Interface edits in a minibinder against an Activator of Hsp90 ATPase homologue

The target is an Activator of Hsp90 ATPase homologue 1/2-like C-terminal domain-containing protein, or one domain of it: MNETRSVVVEREIAHPPEKIWRALTQPHLMEEWLMKNDFSPVVGHRFNLRGEWGGVLDCEVLAVEPNKRLSYAWNFAHEDPAYDLKSVVTFTLVPTSTGTQLRMEQVGFRPDQRQAYGGAKAGWQQFFENLERVLAGLN

The starting design is a minibinder of 71 residues: MSEEEEFEALVEEAKRRYRRMNPPKLHTPEEIEEALRRAVAYFRSMGFDLSDEEARDALVYYMLMALNPPR

Co-folded model of the target and the binder:
Amino acid sequence: MNETRSVVVEREIAHPPEKIWRALTQPHLMEEWLMKNDFSPVVGHRFNLRGEWGGVLDCEVLAVEPNKRLSYAWNFAHEDPAYDLKSVVTFTLVPTSTGTQLRMEQVGFRPDQRQAYGGAKAGWQQFFENLERVLAGLN
Amino acid sequence: MSEEEEFEALVEEAKRRYRRMNPPKLHTPEEIEEALRRAVAYFRSMGFDLSDEEARDALVYYMLMALNPPR
């Protein structure tokens, strides 16, 4: 079975794309809503996301279109390959009359990766709630 | 049920789910317990609805990540 599933989370956010872009790409802001990191918005840049629970993800920037689209690999390697995750996260920002339609899509979940898929669904909902709080406090 | 009792019940459920995955034997029971407690605490601090089965499944995966970080 070689088809994969995706997680999509979308929000209409009452902030301009440029402000949201800062929160998606500046490490100190990303730390407030996502995880500790050494992100840089340069295609090919490899970085880690380090969760407070102890998890570490291997990432690589795949696409950078300022204020419009950001994509990076979101990988986890395990000793048992049944628990490996190879995925791609893509954010898109589309201006609207009241703000920005922000969409995240994470692709690459195999059908037998129920725990990782569920974790991404629940996780991205909460991450976006936290992102909105960060944006509200950001100039 | 008190908040502490609910926390301990979540920890015990996650331990059962983790063991059913037949994980690598490279960790002591203390390390497994600590990783699990950190994952549960993280999920609660982030506001996850732990009555949701998907969130409970995710908990085990987060625990797995903490115990077997990428090389």
């Amino acid at each position: 079975m070689n088809e994969t599933r995706s997680v999509v989370v979308e929000r209409e956010i009452a902030h301009p794309p440029e402000k949201i872009w800062r929160a998606l790409t500046q490490p100190h802001l990303m730390e407030e809503w996502l995880m500790k990191n050494d992100f840089s918005p340069v295609v090919g840049h490899r970085f880690n996301l380090r969760g407070e629970w102890g998890g570490v993800l291997d990432c690589e920037v795949l696409a950078v279109e300022p204020n419009k689209r950001l994509s990076y690999a979101w990988n986890f390697a395990h000793e048992d390959p049944a628990y490996d995750l190879k995925s791609v996260v893509t954010f898109t920002l589309v201006p609207t009359s009241t703000g920005t339609q922000l969409r995240m899509e994470q692709v690459g979940f195999r059908p037998d990766q129920r725990q990782a898929y569920g974790g991404a669904k629940a996780g991205w909902q909460q991450f976006f709630e936290n992102l909105e709080r960060v944006l509200a406090g950001l100039n | 049920m008190s908040e502490e009792e609910e926390f301990e019940a979540l920890v015990e459920e996650a331990k059962r789910r983790y063991r059913r995955m037949n994980p690598p034997k490279l960790h002591t029971p203390e390390e497994i317990e600590e990783a699990l407690r950190r994952a549960v605490a993280y999920f609660r601090s982030m506001g996850f609805d732990l009555s949701d089965e998907e969130a409970r499944d995710a908990l085990v995966y987060y625990m797995l990540m903490a115990l077997n970080p990428p090389r």

The binder's third helix lies across a site with target Trp53, Leu57, Phe76, His78 and Tyr83 on one side and a target helix carrying Arg114, Gln115, Gly118, Gly119 and Lys121 on the other. Its second helix reaches target Trp53 and Phe127, and its first meets target Tyr83. All structures and outcomes here are computed, and nothing has been measured. Each trial is made from, and compared with, the best design so far, called the reference.

Trial 1 makes A66Q/P70V, and the predicted effect is negative. In the starting design, binder Ala66 rests against target Trp53 and Gly54, and binder Pro70 against target Val56 and Asp58. The variant cannot be placed reliably, so its contacts are unknown. Glutamine may crowd a spot suited to a methyl group, or losing proline may loosen the tail.

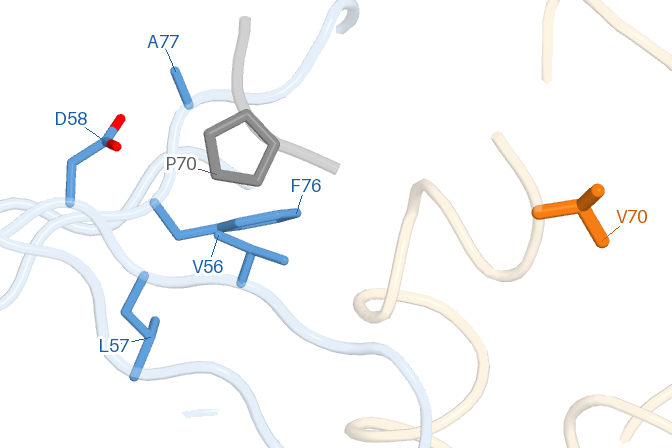
P70V near target Val56, Asp58 and Phe76, with the variant laid onto the earlier pose, the old side chain gray, the new one orange and target residues blue. Dashes in these pictures mark polar contacts in a single prediction; the text counts only contacts that most of the models share.

Trial 2, R20E/E54D, scores above the starting design and becomes the reference. Binder position 20 has no lasting contact with the target before or after. Binder Asp54 keeps the glutamate's salt bridge to target Lys121 and its contact with target Gly118, while binder Arg17 now sits near the like charge of target Arg114. A shorter acid may form the same bridge with less flexibility to give up, but neither edit can be credited alone.

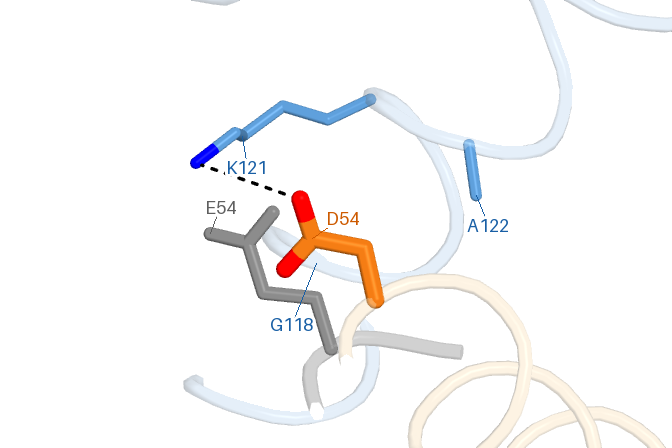
E54D beside target Gly118, Lys121 and Ala122.

In trial 3, M65I is predicted to be harmful. Binder Met65, on the third helix, touches target Trp53, Leu57 and Phe76. Isoleucine keeps the latter two but trades Trp53 for target Gly55, suggesting that a shorter, branched chain cannot span this hydrophobic patch. Gains elsewhere, including a hydrogen bond from binder Asn68 to target His78, do not compensate.

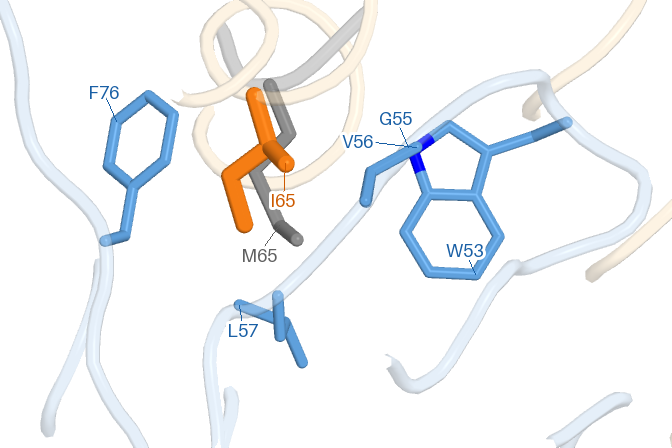
M65I among target Trp53, Gly55, Leu57 and Phe76.

Trial 4 makes L64T and scores far below the reference. Binder Leu64 lies on the third helix against target His78 and Tyr83, and with threonine no dependable binding arrangement emerges. Threonine is smaller, more polar and less suited to a helix, so it probably covers these rings poorly and may also unsettle the backbone.

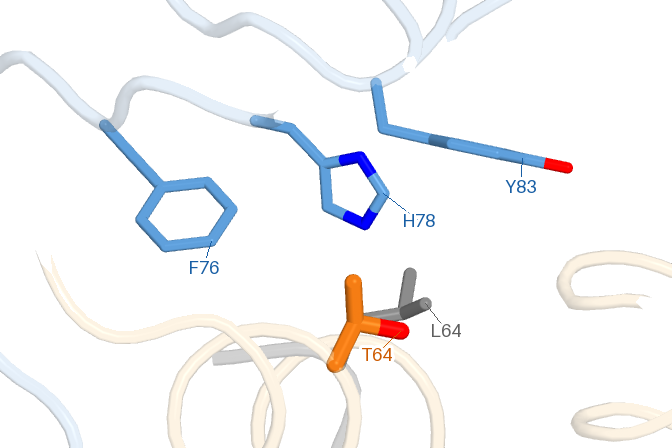
L64T with target Phe76, His78 and Tyr83.

The predicted effect of M65V, in trial 5, is negative. Valine touches target Gly55 and Phe76 but gives up the methionine's contacts with target Trp53 and Leu57. Together with the isoleucine result, this suggests that hydrophobicity is not enough here and that the side chain also needs reach.

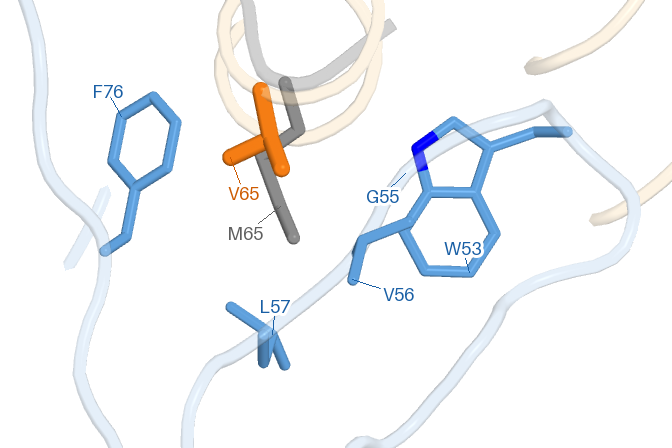
M65V among target Trp53, Gly55, Leu57 and Phe76.

Trial 6 changes neighbors on the third helix, D57T/A58T, and scores below the reference. Binder Thr57 still touches target Gln115 but loses the aspartate's salt bridge to target Arg114. Binder Thr58 sits against target Gly119, as alanine does, and adds a hydrogen bond to its backbone, while binder Asp54 loses contact with target Gly118. The cost could come from the missing charge, from extra bulk between the helices, or from both.

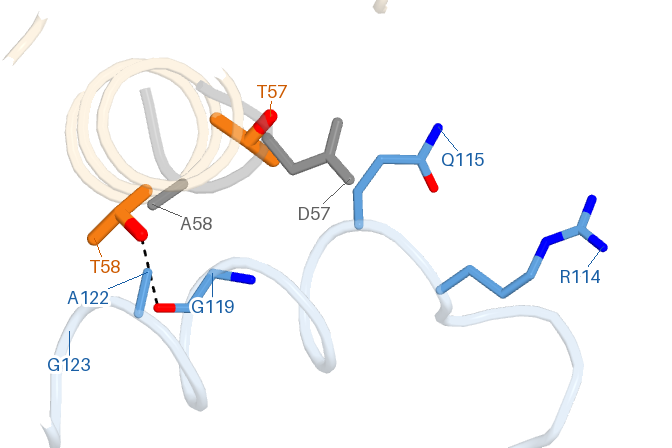
D57T/A58T opposite target Arg114, Gln115 and Gly119.

Y62K, in trial 7, is predicted to be harmful. Binder Tyr62, on the third helix, lies against target Trp53 and hydrogen-bonds to it through the binder backbone. Lysine keeps both interactions, so the contacts do not explain the result. A flexible, charged chain may simply be a poorer neighbor for tryptophan than an aromatic ring.

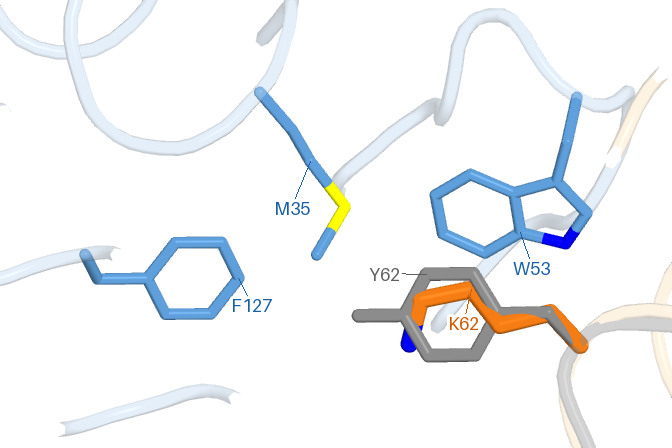
Y62K near target Met35, Trp53 and Phe127.

With P24L, trial 8 scores below the reference. Binder Pro24, in the loop after the first helix, rests on target Asp80, whereas leucine finds no consistent partner. Proline restricts the backbone, so it may both supply the contact and hold the loop in a shape that presents it.

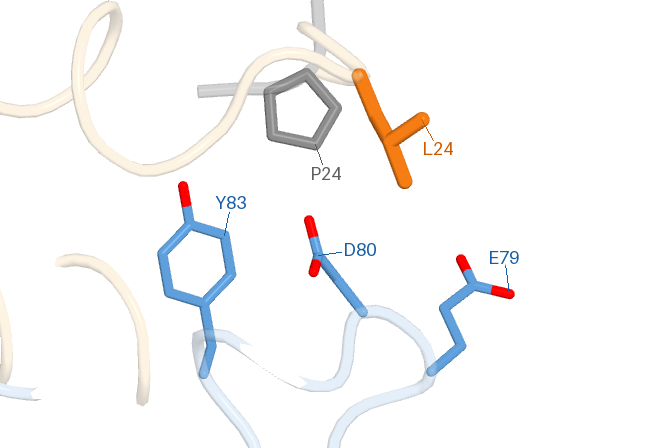
P24L beside target Glu79, Asp80 and Tyr83.

Trial 9 makes M65F, and the predicted effect is strongly negative. Methionine fits against target Trp53, Leu57 and Phe76, but the phenylalanine variant has no trustworthy placement on the target. A rigid ring probably cannot follow the path of a slender, flexible chain, so added bulk appears to be no substitute for methionine's shape.

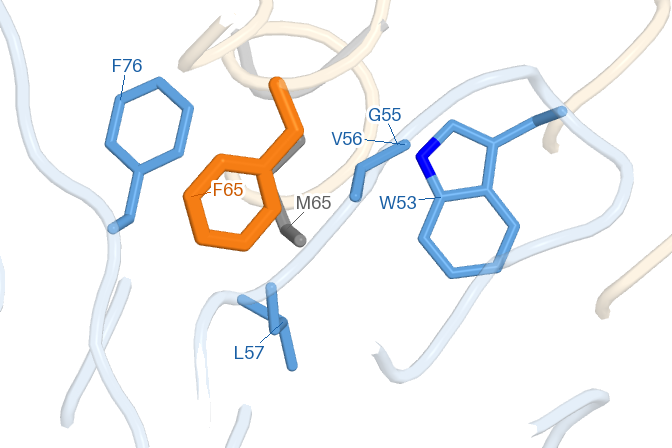
M65F among target Trp53, Leu57 and Phe76.

In trial 10, M21V scores below the reference. Binder Met21, on the first helix, lies against both target Tyr83 and Gln115. Valine keeps Gln115 and forms a backbone hydrogen bond to Tyr83, but no longer packs against that residue. Its side chain seems too short to connect these two parts of the site.

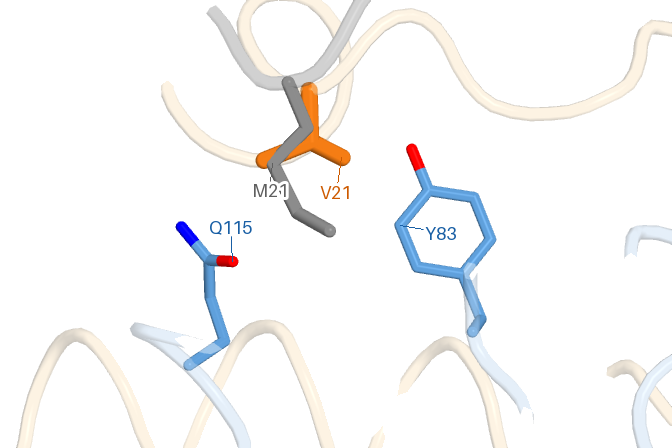
M21V with target Tyr83 and Gln115.

Trial 11, A58G, is predicted to be helpful, and the edit joins R20E/E54D in the reference. Binder Ala58 presses on target Gly119, while glycine only grazes target Gln115, Gly118 and Gly119. Binder Asp57 gains packing against target Arg114 and binder Pro70 against target Val56, though binder Ala66 leaves target Trp53. Glycine usually destabilizes a helix, but removing a methyl group here may let the binder settle more comfortably against the target's glycines.

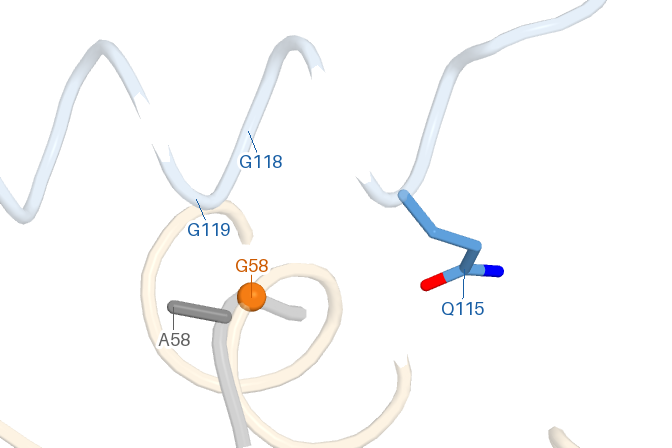
A58G opposite target Gln115, Gly118 and Gly119.

For M21G, in trial 12, the predicted effect is negative. In the current reference, binder Met21 contacts target Tyr83 and Gln115 and makes a backbone hydrogen bond to Tyr83. Glycine retains only a faint contact with that tyrosine. Binder Tyr61 now touches it too, but apparently cannot replace what methionine provides.

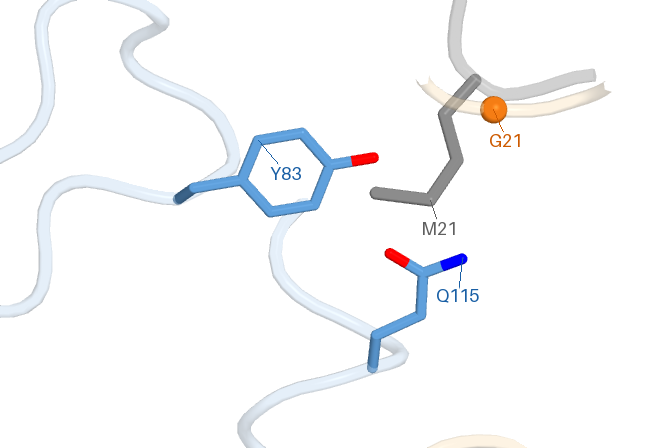
M21G with target Tyr83 and Gln115.

Trial 13 pairs M21Y/N68I and scores below the reference. Binder Tyr21 keeps the methionine's partners, and binder Ile68, in the tail, meets target Phe76 and His78 as asparagine does. The binder's first loop even gains contacts with target His78 and Tyr83. The contacts therefore offer no clear explanation, and either edit could be responsible.

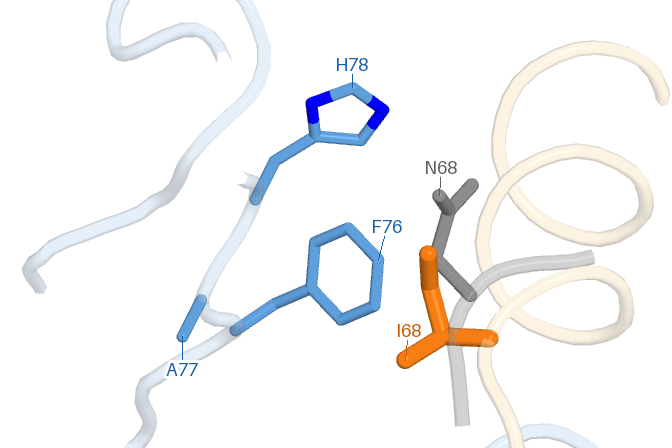
N68I beside target Phe76, Ala77 and His78.

Trial 14 makes Y42W, and the predicted effect is positive, so the edit is carried forward. Binder Tyr42, on the second helix, touches target Glu52 and Trp53. Tryptophan keeps Trp53 and exchanges Glu52 for target Phe127, while the backbone of binder Met46 gains a hydrogen bond to target Asn130. The larger ring system plausibly helps by spanning two aromatic residues and burying more nonpolar surface.

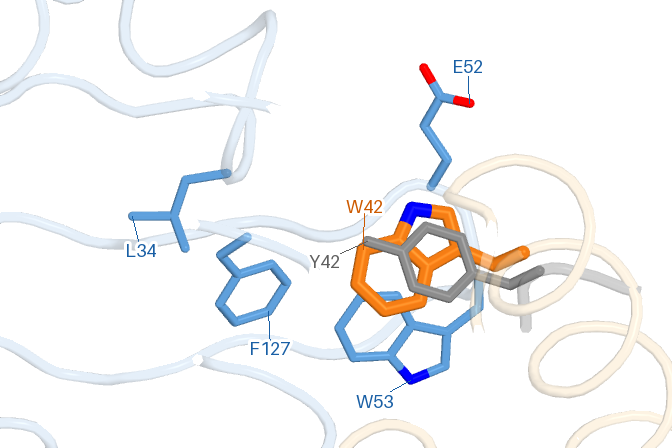
Y42W among target Leu34, Glu52, Trp53 and Phe127.

Y62F/M65L, in trial 15, is predicted to be harmful. Binder Phe62 preserves the tyrosine's packing and backbone hydrogen bond with target Trp53. Binder Leu65 keeps target Leu57 and Phe76 but misses Trp53, as isoleucine and valine do. Among other shifts, binder Pro24 loses target Asp80. Leucine's shorter reach is a possible cause, but the pair does not isolate it.

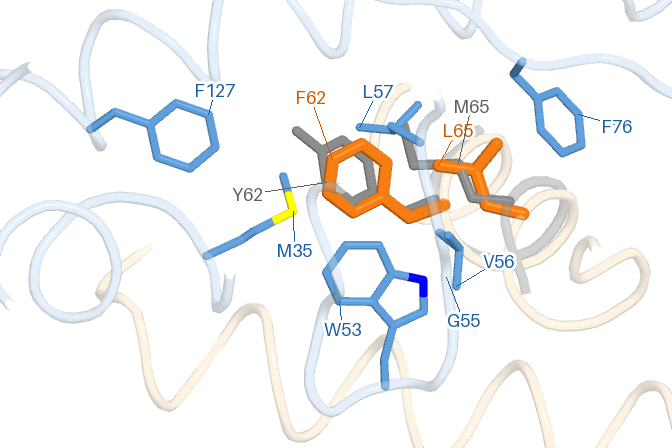
Y62F/M65L with target Trp53, Leu57, Phe76 and Phe127.

Trial 16, N22T/A39G, scores far below the reference. Binder Asn22, in the first loop, only brushes target Tyr83, whereas threonine lies against target Asp80 and makes a backbone hydrogen bond to it. On the second helix, binder Gly39 lacks alanine's light contact with target Trp53. The neighbors may matter more: binder Pro24 loses target Asp80 and Tyr83, and binder Arg38 stops packing against target Trp53. A rearranged loop or a less stable helix could each account for the drop.

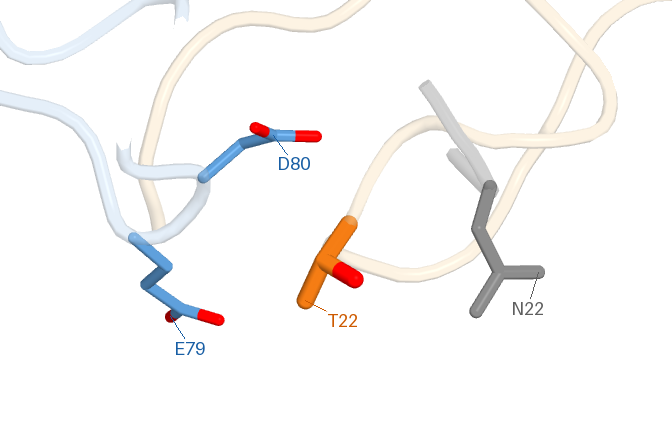
N22T near target Glu79 and Asp80, with the old binder laid onto the new pose.

In trial 17, Y61F is predicted to be harmless, scoring about level with the reference, which keeps tyrosine. Either ring at this third-helix position contacts target Phe76, Leu85, Gln115 and Ala116. The ring therefore appears to do the work, with little contribution from the hydroxyl.

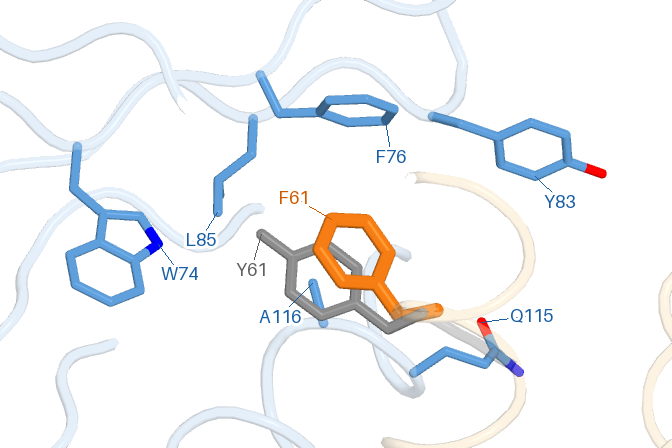
Y61F among target Phe76, Leu85, Gln115 and Ala116.

Trial 18 makes Y62F alone, and the predicted effect is negative. Packing and the backbone hydrogen bond with target Trp53 both persist, while binder Trp42 gains target Glu52 and binder Ala66 gains target Trp53. As lysine also scores below tyrosine, the ring and hydroxyl together seem to matter, though the contacts do not show why. This edit could account for the result of trial 15, leaving the effect of M65L unresolved.

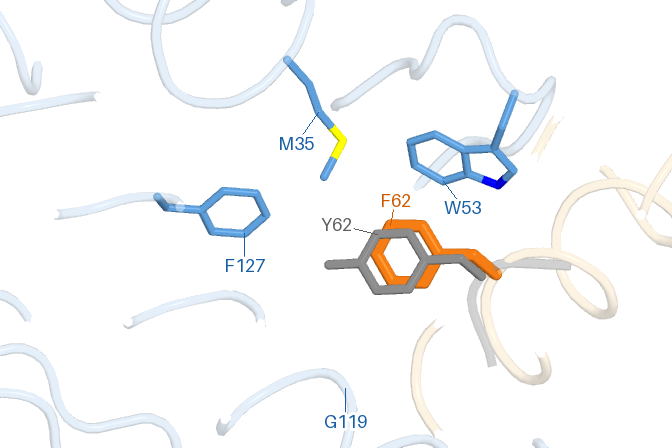
Y62F near target Met35, Trp53, Gly119 and Phe127.

The best design is that of trial 14, which carries R20E/Y42W/E54D/A58G, scores far above the starting design and has a confidently predicted interface: MSEEEEFEALVEEAKRRYREMNPPKLHTPEEIEEALRRAVAWFRSMGFDLSDEDARDGLVYYMLMALNPPR

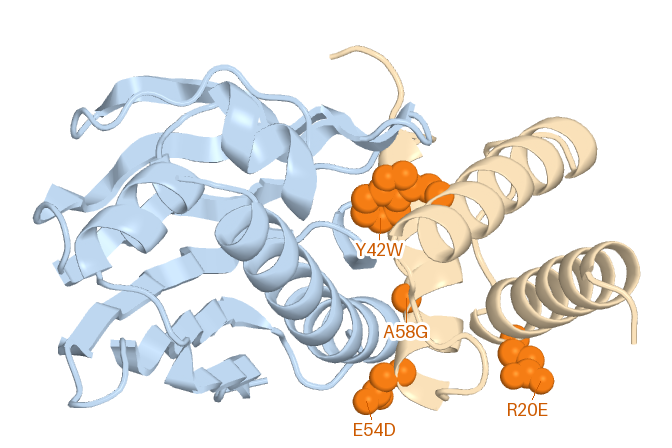
The whole final complex, with the target pale blue, the binder pale orange and the side chains that differ from the start as orange spheres.

The predictions favor a binder that surrounds target Trp53 and covers the aromatic residues near it. On the binder, that means tryptophan at 42 to reach target Phe127, tyrosine at 62, and a long, unbranched methionine at 65 to span target Trp53, Leu57 and Phe76. Binder position 61 accepts either tyrosine or phenylalanine. Around target Tyr83, the favored binder residues are the hydrophobic Leu64 and Met21, with Pro24 in the adjoining loop.

Along the target helix, the predictions favor glycine at binder position 58, facing target Gly118 and Gly119, with binder Asp54 and Asp57 pairing with target Lys121 and Arg114. Support for those two acids comes from contacts and paired edits, so it is less direct.

The binder substitutions to avoid most are phenylalanine at 65, threonine at 64 and the pair N22T/A39G. Smaller predicted penalties follow isoleucine or valine at 65, valine or glycine at 21, leucine at 24, and lysine or phenylalanine at 62. The pairs A66Q/P70V, D57T/A58T and M21Y/N68I are also disfavored, although their edits have not been judged singly.